# Interface changes in a nanobody against a TrkA family potassium uptake protein

The target is a TrkA family potassium uptake protein from Actinomycetes.

Target sequence: MRVSIAGAGQVGRSIARELIAGGHEVTLIERDAAAIQTDAVADAAWVRADACELASLEELGLETFDVAIAATGDDKANLVHSLLAKTEFGVPRTVARVNHPDNEWLFDHQWGVDAAVSMPRLMAALVEEAVEGQAGSTENAGW

Starting nanobody, numbered sequentially along the chain: EVQLVESGGGLVQAGGSLRLSCVASGITISGHLLAWYRQPPGNERDWVATIFERILLYADSVKGRFTVSRDNAKNTLYLQMNSLEPEDTATYYCWDLMEEIWGQGTLVTVSS

Folding the sequences together gives this model.
């Protein structure tokens, strides 16, 4: 698959490395020149652009991607990018990072977000599952 | 002093029309993602319509009946509501994503 990732911070880079390891073609979109460090993900294409600017996304050819991931630290930018990717470029799948759980209500599928991922909520759920599993393993070990 | 002020609500008979206005002050709405929401009596706030640049989105319940638009020169967001039905009765709010602010709302009552 061809995947675009808006935001090349630690989250965006980590997603890029995992997807490249899975055999996907990845383009990282980053507005901040200081955040462009191509050695950090050498196998990704790096593009300096504003992910919320229609003309920049046209120039990038965003319509050619199978998946658009909005992974910036800015929930507003992630929502706007997802809206543009879906409605103006027809990207088949959009995935958005939600940085603040209080903003989850904004990430509606009707606004072009196919999946919204809250990292704090996901982490909390994984911790609860690990604690529950450890407790259950301890109890089962005592049968 | 940033605020959004809705107007144009009122009592209307089923099948009638209303045009809501949302005037912004203290900010320029040009380039902003703007939306209309409504809160029926005793219910949660529901999304109605969104406008961003040339993108216009509508809830299924209002498609073909409502039209969202804006006039950047007047710093105003509009909602034209046609073929009104009693279930359209609600307080209508405008919302600016970029500023994260709501208006105070304007009541629309549709009588059968």

All structures and outcomes below are predictions from a model, and none has been measured.

## Mutant 1: A35M, W95V, E100Y

Here A35M in CDR1 is examined with W95V and E100Y in CDR3. Predicted binding is greatly diminished relative to the starting design, the first incumbent.

In the incumbent, binder W95 lies against target W105, L106 and W111, binder A35 meets target W111, and binder E100 forms a salt bridge with target K76. The mutant cannot be placed reliably. Losing the large ring, crowding a small site and removing the charge could each contribute.

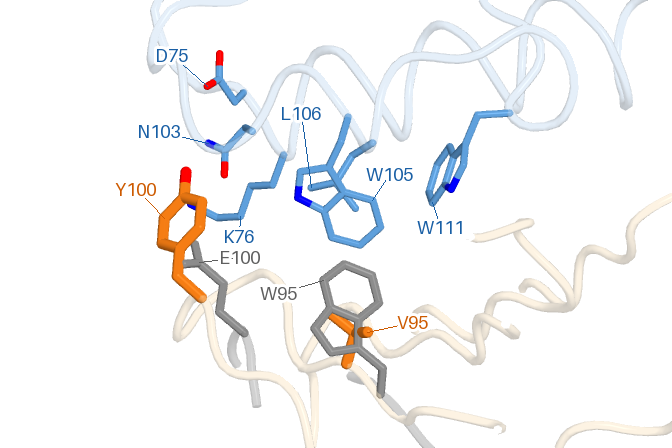
Binder E100Y and W95V near target K76, W105, L106 and W111, with old side chains gray, new ones orange and target residues blue. Only one of the repeated predictions is pictured each time, with dashes for its possible hydrogen bonds; only those that persist from model to model count as bonds in the text.

## Mutant 2: L33V, E53R, I55N

With L33V in CDR1 and E53R and I55N in CDR2, computed binding comes out weaker than for the incumbent.

Before the changes, binder L33 touches target W111, binder I55 rests on target L83, T87 and E88, and binder E53 has no lasting partner. The new geometry is uncertain, so reduced hydrophobic contact is only a possible cause.

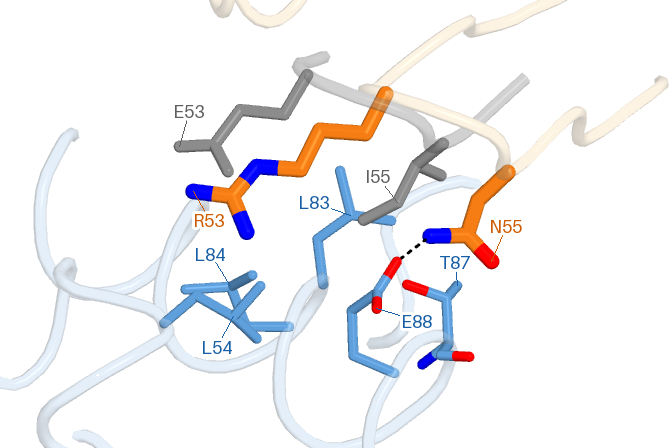
Binder I55N and E53R near target L54, L83, T87 and E88.

## Mutant 3: T50A, I55L, A59N

With T50A, I55L and A59N installed in CDR2, the nanobody is expected to be a far inferior binder to the incumbent.

Binder T50 contacts target W111 and hydrogen-bonds to it, while binder A59 only grazes target Q110. Alanine offers less surface and no hydroxyl, and leucine reshapes the side chain facing target L83. No dependable complex emerges to show which matters.

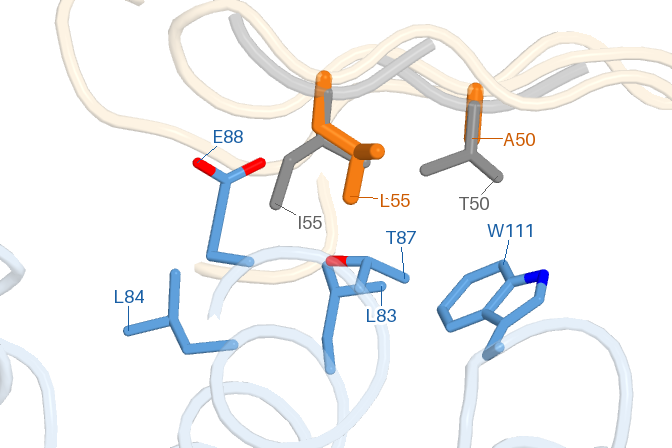
Binder I55L and T50A, overlaid on the incumbent's pose, near target L83, T87, E88 and W111.

## Mutant 4: T50Y, F52S

Carrying T50Y and F52S in CDR2, the nanobody is predicted to bind much more weakly than the incumbent.

Binder F52 covers a hydrophobic helical patch formed by target V80, L83 and L84. Serine probably leaves it uncovered, while tyrosine at 50 may be too bulky beside target W111. The mutant's own contacts are unresolved.

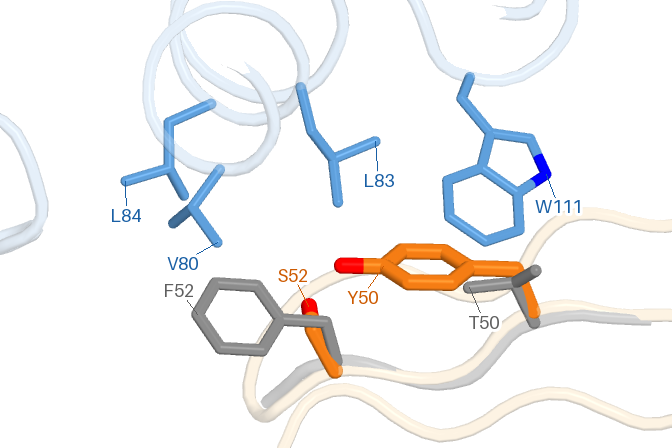
Binder T50Y and F52S, overlaid on the incumbent's pose, near target V80, L83, L84 and W111.

## Mutant 5: L57T, L97V, E100Q

The mutant with L57T in CDR2 and L97V and E100Q in CDR3 is modelled as strongly affinity-lowering.

In the incumbent, binder L97 reaches target L79 and L106, and binder L57 skims the target surface. Valine may fall short of those leucines, and glutamine cannot keep the salt bridge to target K76. The model finds no convincing arrangement for the mutant.

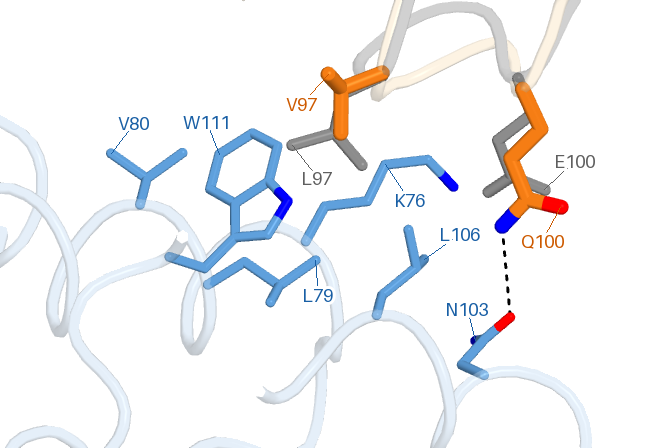
Binder L97V and E100Q near target K76, L79, N103 and L106.

## Mutant 6: I55Q, L97K

Calculations indicate that I55Q in CDR2 with L97K in CDR3 strongly disfavors complex formation.

Both changes put polar groups where hydrocarbon meets the target. The new contacts are unknown, but lysine looks poorly suited to a site lined by target L79 and L106 and close to the positive target K76.

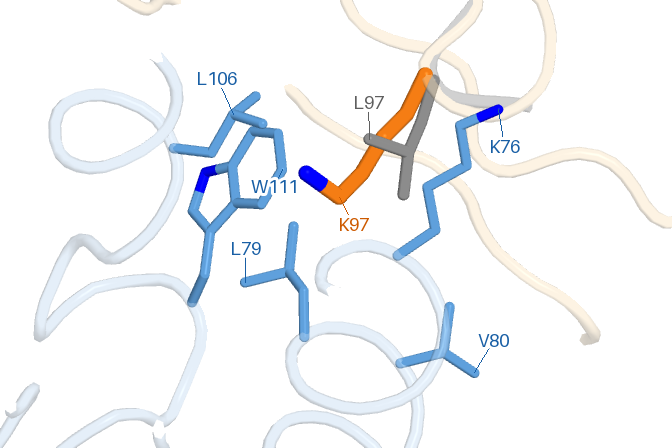
Binder L97K, overlaid on the incumbent's pose, near target K76, L79 and L106.

## Mutant 7: L33Q, A35M, L57Y

Here L33Q and A35M in CDR1 are examined with L57Y in CDR2. Predicted binding is diminished.

Binder L33 and A35 both adjoin target W111, whose ring may tolerate neither a polar amide nor added bulk there. Tyrosine enlarges the lightly engaged position 57, but without a trustworthy complex its part is unclear.

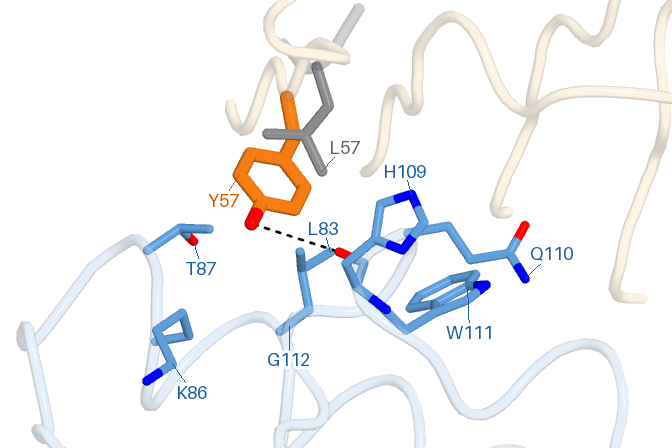
Binder L57Y near target L83, T87, Q110 and W111.

## Mutant 8: L33M, L97N

With L33M in CDR1 and L97N in CDR3, modelled binding comes out weaker than for the incumbent.

Methionine keeps position 33 hydrophobic, whereas asparagine offers a short polar group to target L79 and L106. That makes L97N the likelier cause, though it is not isolated and the mutant's placement is uncertain.

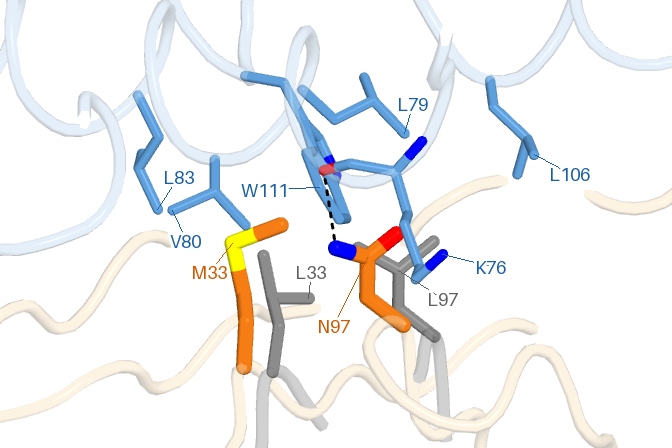
Binder L33M and L97N near target L79, V80, L106 and W111.

## Mutant 9: F52R, E53D, L97K

With F52R and E53D installed in CDR2 and L97K in CDR3, the nanobody is expected to be a far inferior binder.

E53D is a conservative change at an unengaged position. The others put charges against the hydrophobic patches around target V80 and L79, where shedding water would probably be costly. No reliable binding mode is found.

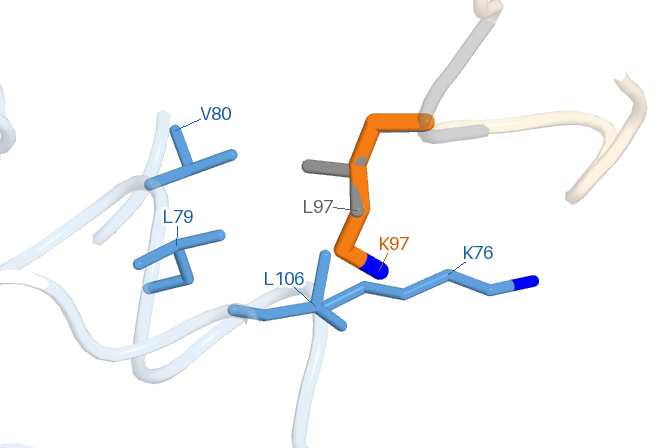
Binder L97K, overlaid on the incumbent's pose, near target K76, L79, V80 and L106.

## Mutant 10: F52Y, I55N, L56K

Carrying F52Y, I55N and L56K in CDR2, the nanobody is predicted to bind more strongly than the incumbent, still the starting design. All three changes are carried forward.

Binder Y52 stays on target V80 and L84, gives up L83, and adds a hydrogen bond to the backbone of target C52. Binder N55 remains against target L83 and E88 and now hydrogen-bonds to T87 and E88. Binder K56, like the leucine before it, has no steady partner, while binder L57 settles onto target T87.

The gain plausibly comes from adding hydrogen bonds while keeping most of the packing. I55N also appears in mutant 2, so it does not ensure a gain.

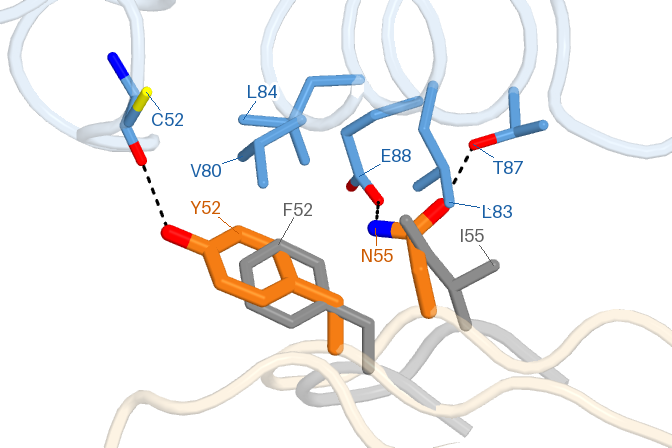
Binder I55N and F52Y near target C52, V80, L84, T87 and E88.

## Mutant 11: A35T, N55D, L97F

The mutant with A35T in CDR1, N55D in CDR2 and L97F in CDR3 is modelled as strongly affinity-lowering against the new incumbent.

Aspartate replaces a hydrogen-bond donor with a negative charge beside target E88, which may repel it. Threonine adds bulk near target W111, and phenylalanine enlarges a residue touching target K76 and L79. The complex is too uncertain to separate these effects.

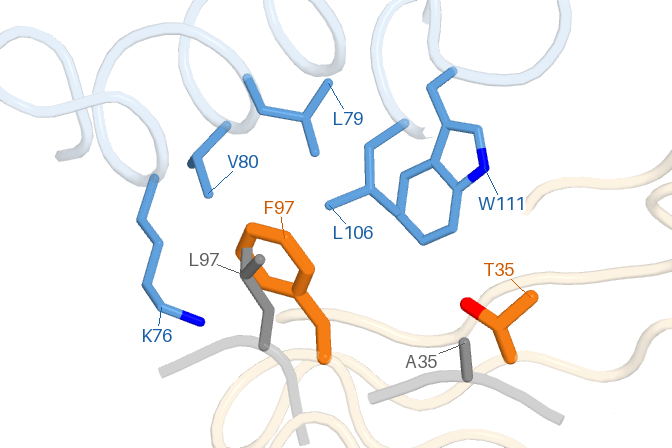
Binder L97F and A35T near target K76, L79, L106 and W111.

## Mutant 12: L34M, L57F, L97F

Calculations indicate that L34M in CDR1, L57F in CDR2 and L97F in CDR3 together favor complex formation. This mutant becomes the incumbent.

Binder F97 keeps target K76 and L79 and extends to D75, N103 and L106. Binder position 57 moves from target L83 and T87 to V80, L83 and L84. Position 34 makes no steady contact before or after. The larger rings probably cover the helical surfaces more fully, suggesting that mutant 11 suffers from the changes accompanying L97F.

The nanobody also shifts. Its Y37 gains a hydrogen bond to target W111, its L33 meets target K76, and its W47 meets target L83. Binder Y52 loses its hydrogen bond to target C52 and its contact with L84, and binder R54 leaves target L54.

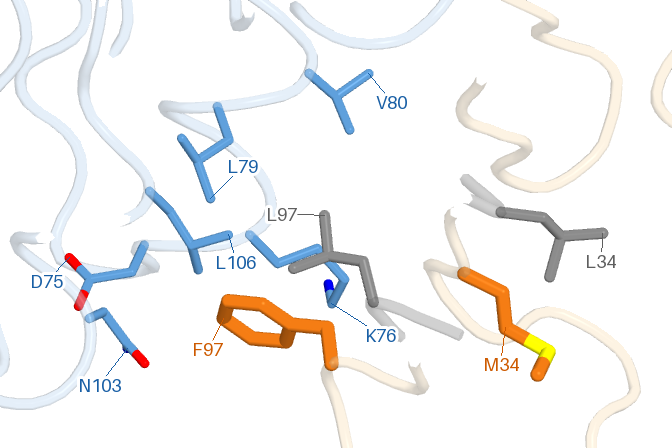
Binder L97F and L34M, shown with target D75, K76, L79, N103 and L106.

## Mutant 13: Y52R, F57I, E100L

Here Y52R and F57I in CDR2 are examined with E100L in CDR3. Predicted binding is greatly diminished.

In the incumbent, binder Y52 lies against target C52, K76 and V80, beside the patch covered by binder F57. Binder E100 now only brushes target N103, so losing the two rings is the likelier explanation, although the mutant cannot be placed with confidence.

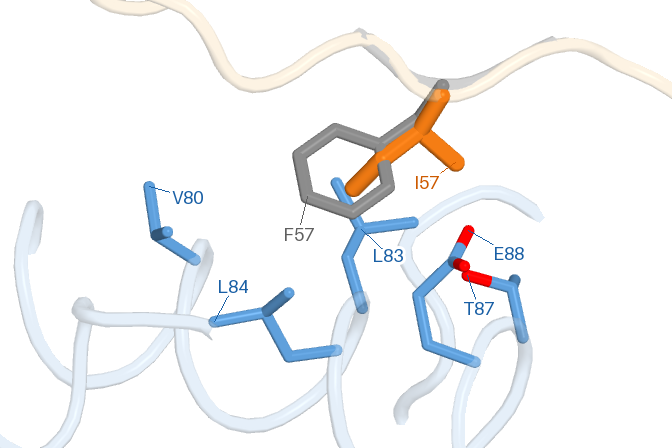
Binder F57I, overlaid on the incumbent's pose, near target V80, L83, L84 and T87.

## Mutant 14: Y52A, F57I, M98W

With Y52A and F57I in CDR2 and M98W in CDR3, computed binding comes out much weaker than for the incumbent.

Binder A52 retains only a glancing contact with target V80. Binder I57 keeps target L83 and L84 but trades V80 for T87. Binder W98 touches target K76, as methionine does. Elsewhere, binder Y37 loses target W105, and binder R54 gains a salt bridge to target D50. That bridge apparently cannot offset the poorer coverage around target V80.

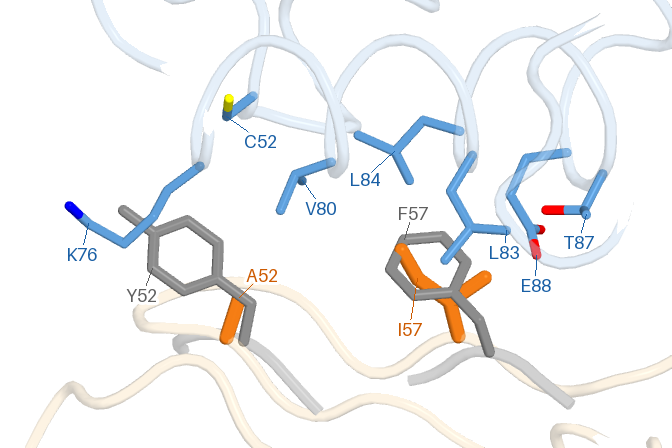
Binder F57I and Y52A near target C52, K76, V80, L83 and L84.

## Mutant 15: T50I, E100N

With T50I installed in CDR2 and E100N in CDR3, the nanobody is expected to be a superior binder to the incumbent. Both changes are kept.

By now binder T50 touches target L83 and W111 without its original hydrogen bond, so its hydroxyl may be dispensable. Isoleucine contacts only W111, offering that ring a nonpolar surface. Binder position 100 exchanges a faint contact with target N103 for one with W105.

Binder W47 gains a hydrogen bond to the backbone of target Q110, and binder W95 regains target W111. Binder A35 and Y37 lose contact with target W111 and W105, respectively. These mixed exchanges do not clearly explain the gain.

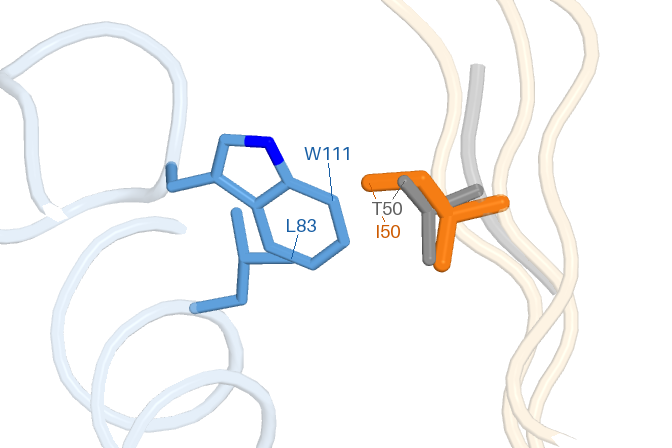
Binder T50I near target L83 and W111.

## The final design

Mutant 15 is the best overall, with far better predicted binding than the start and a confidently modelled interface. It carries L34M, T50I, F52Y, I55N, L56K, L57F, L97F and E100N.

Final sequence: EVQLVESGGGLVQAGGSLRLSCVASGITISGHLMAWYRQPPGNERDWVAIIYERNKFYADSVKGRFTVSRDNAKNTLYLQMNSLEPEDTATYYCWDFMENIWGQGTLVTVSS

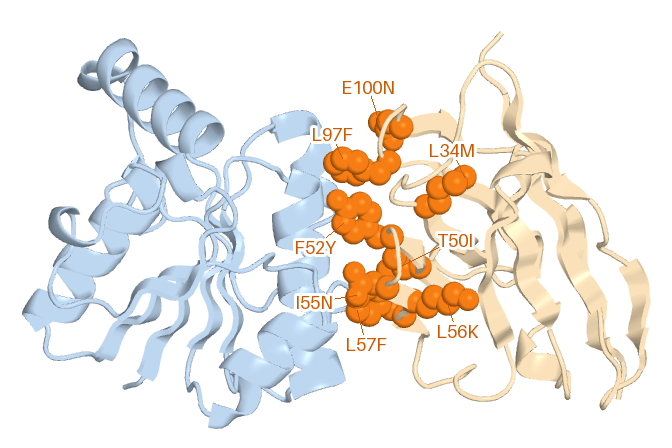
The final complex, with the target pale blue, the binder pale orange and side chains that differ from the start as orange spheres.

## What this target wants from a binder

The predictions favor broad aromatic coverage of the target's hydrophobic surfaces, supported by hydrogen bonds. Every mutant combines changes, so preferences at single positions are inferences.

Around target V80, L83 and L84, they favor binder Y52 and F57. Mutants with small or charged residues at 52, or threonine, isoleucine or tyrosine at 57, fare worse. Nearby, neutral asparagine suits binder position 55, finally touching target L84 and hydrogen-bonding to the backbone of target C52.

Against target K76, L79 and L106, they favor a large hydrophobic side chain at binder position 97, with phenylalanine in the best design. Valine, asparagine and lysine are best avoided there. The starting salt bridge from binder position 100 is not required in the final arrangement.

Around target W105, Q110 and W111, they favor keeping binder L33, W95 and the framework aromatics Y37, W47 and W102. Binder position 35 is best left small, and position 50 is best filled by a medium, branched side chain such as isoleucine, avoiding alanine and tyrosine.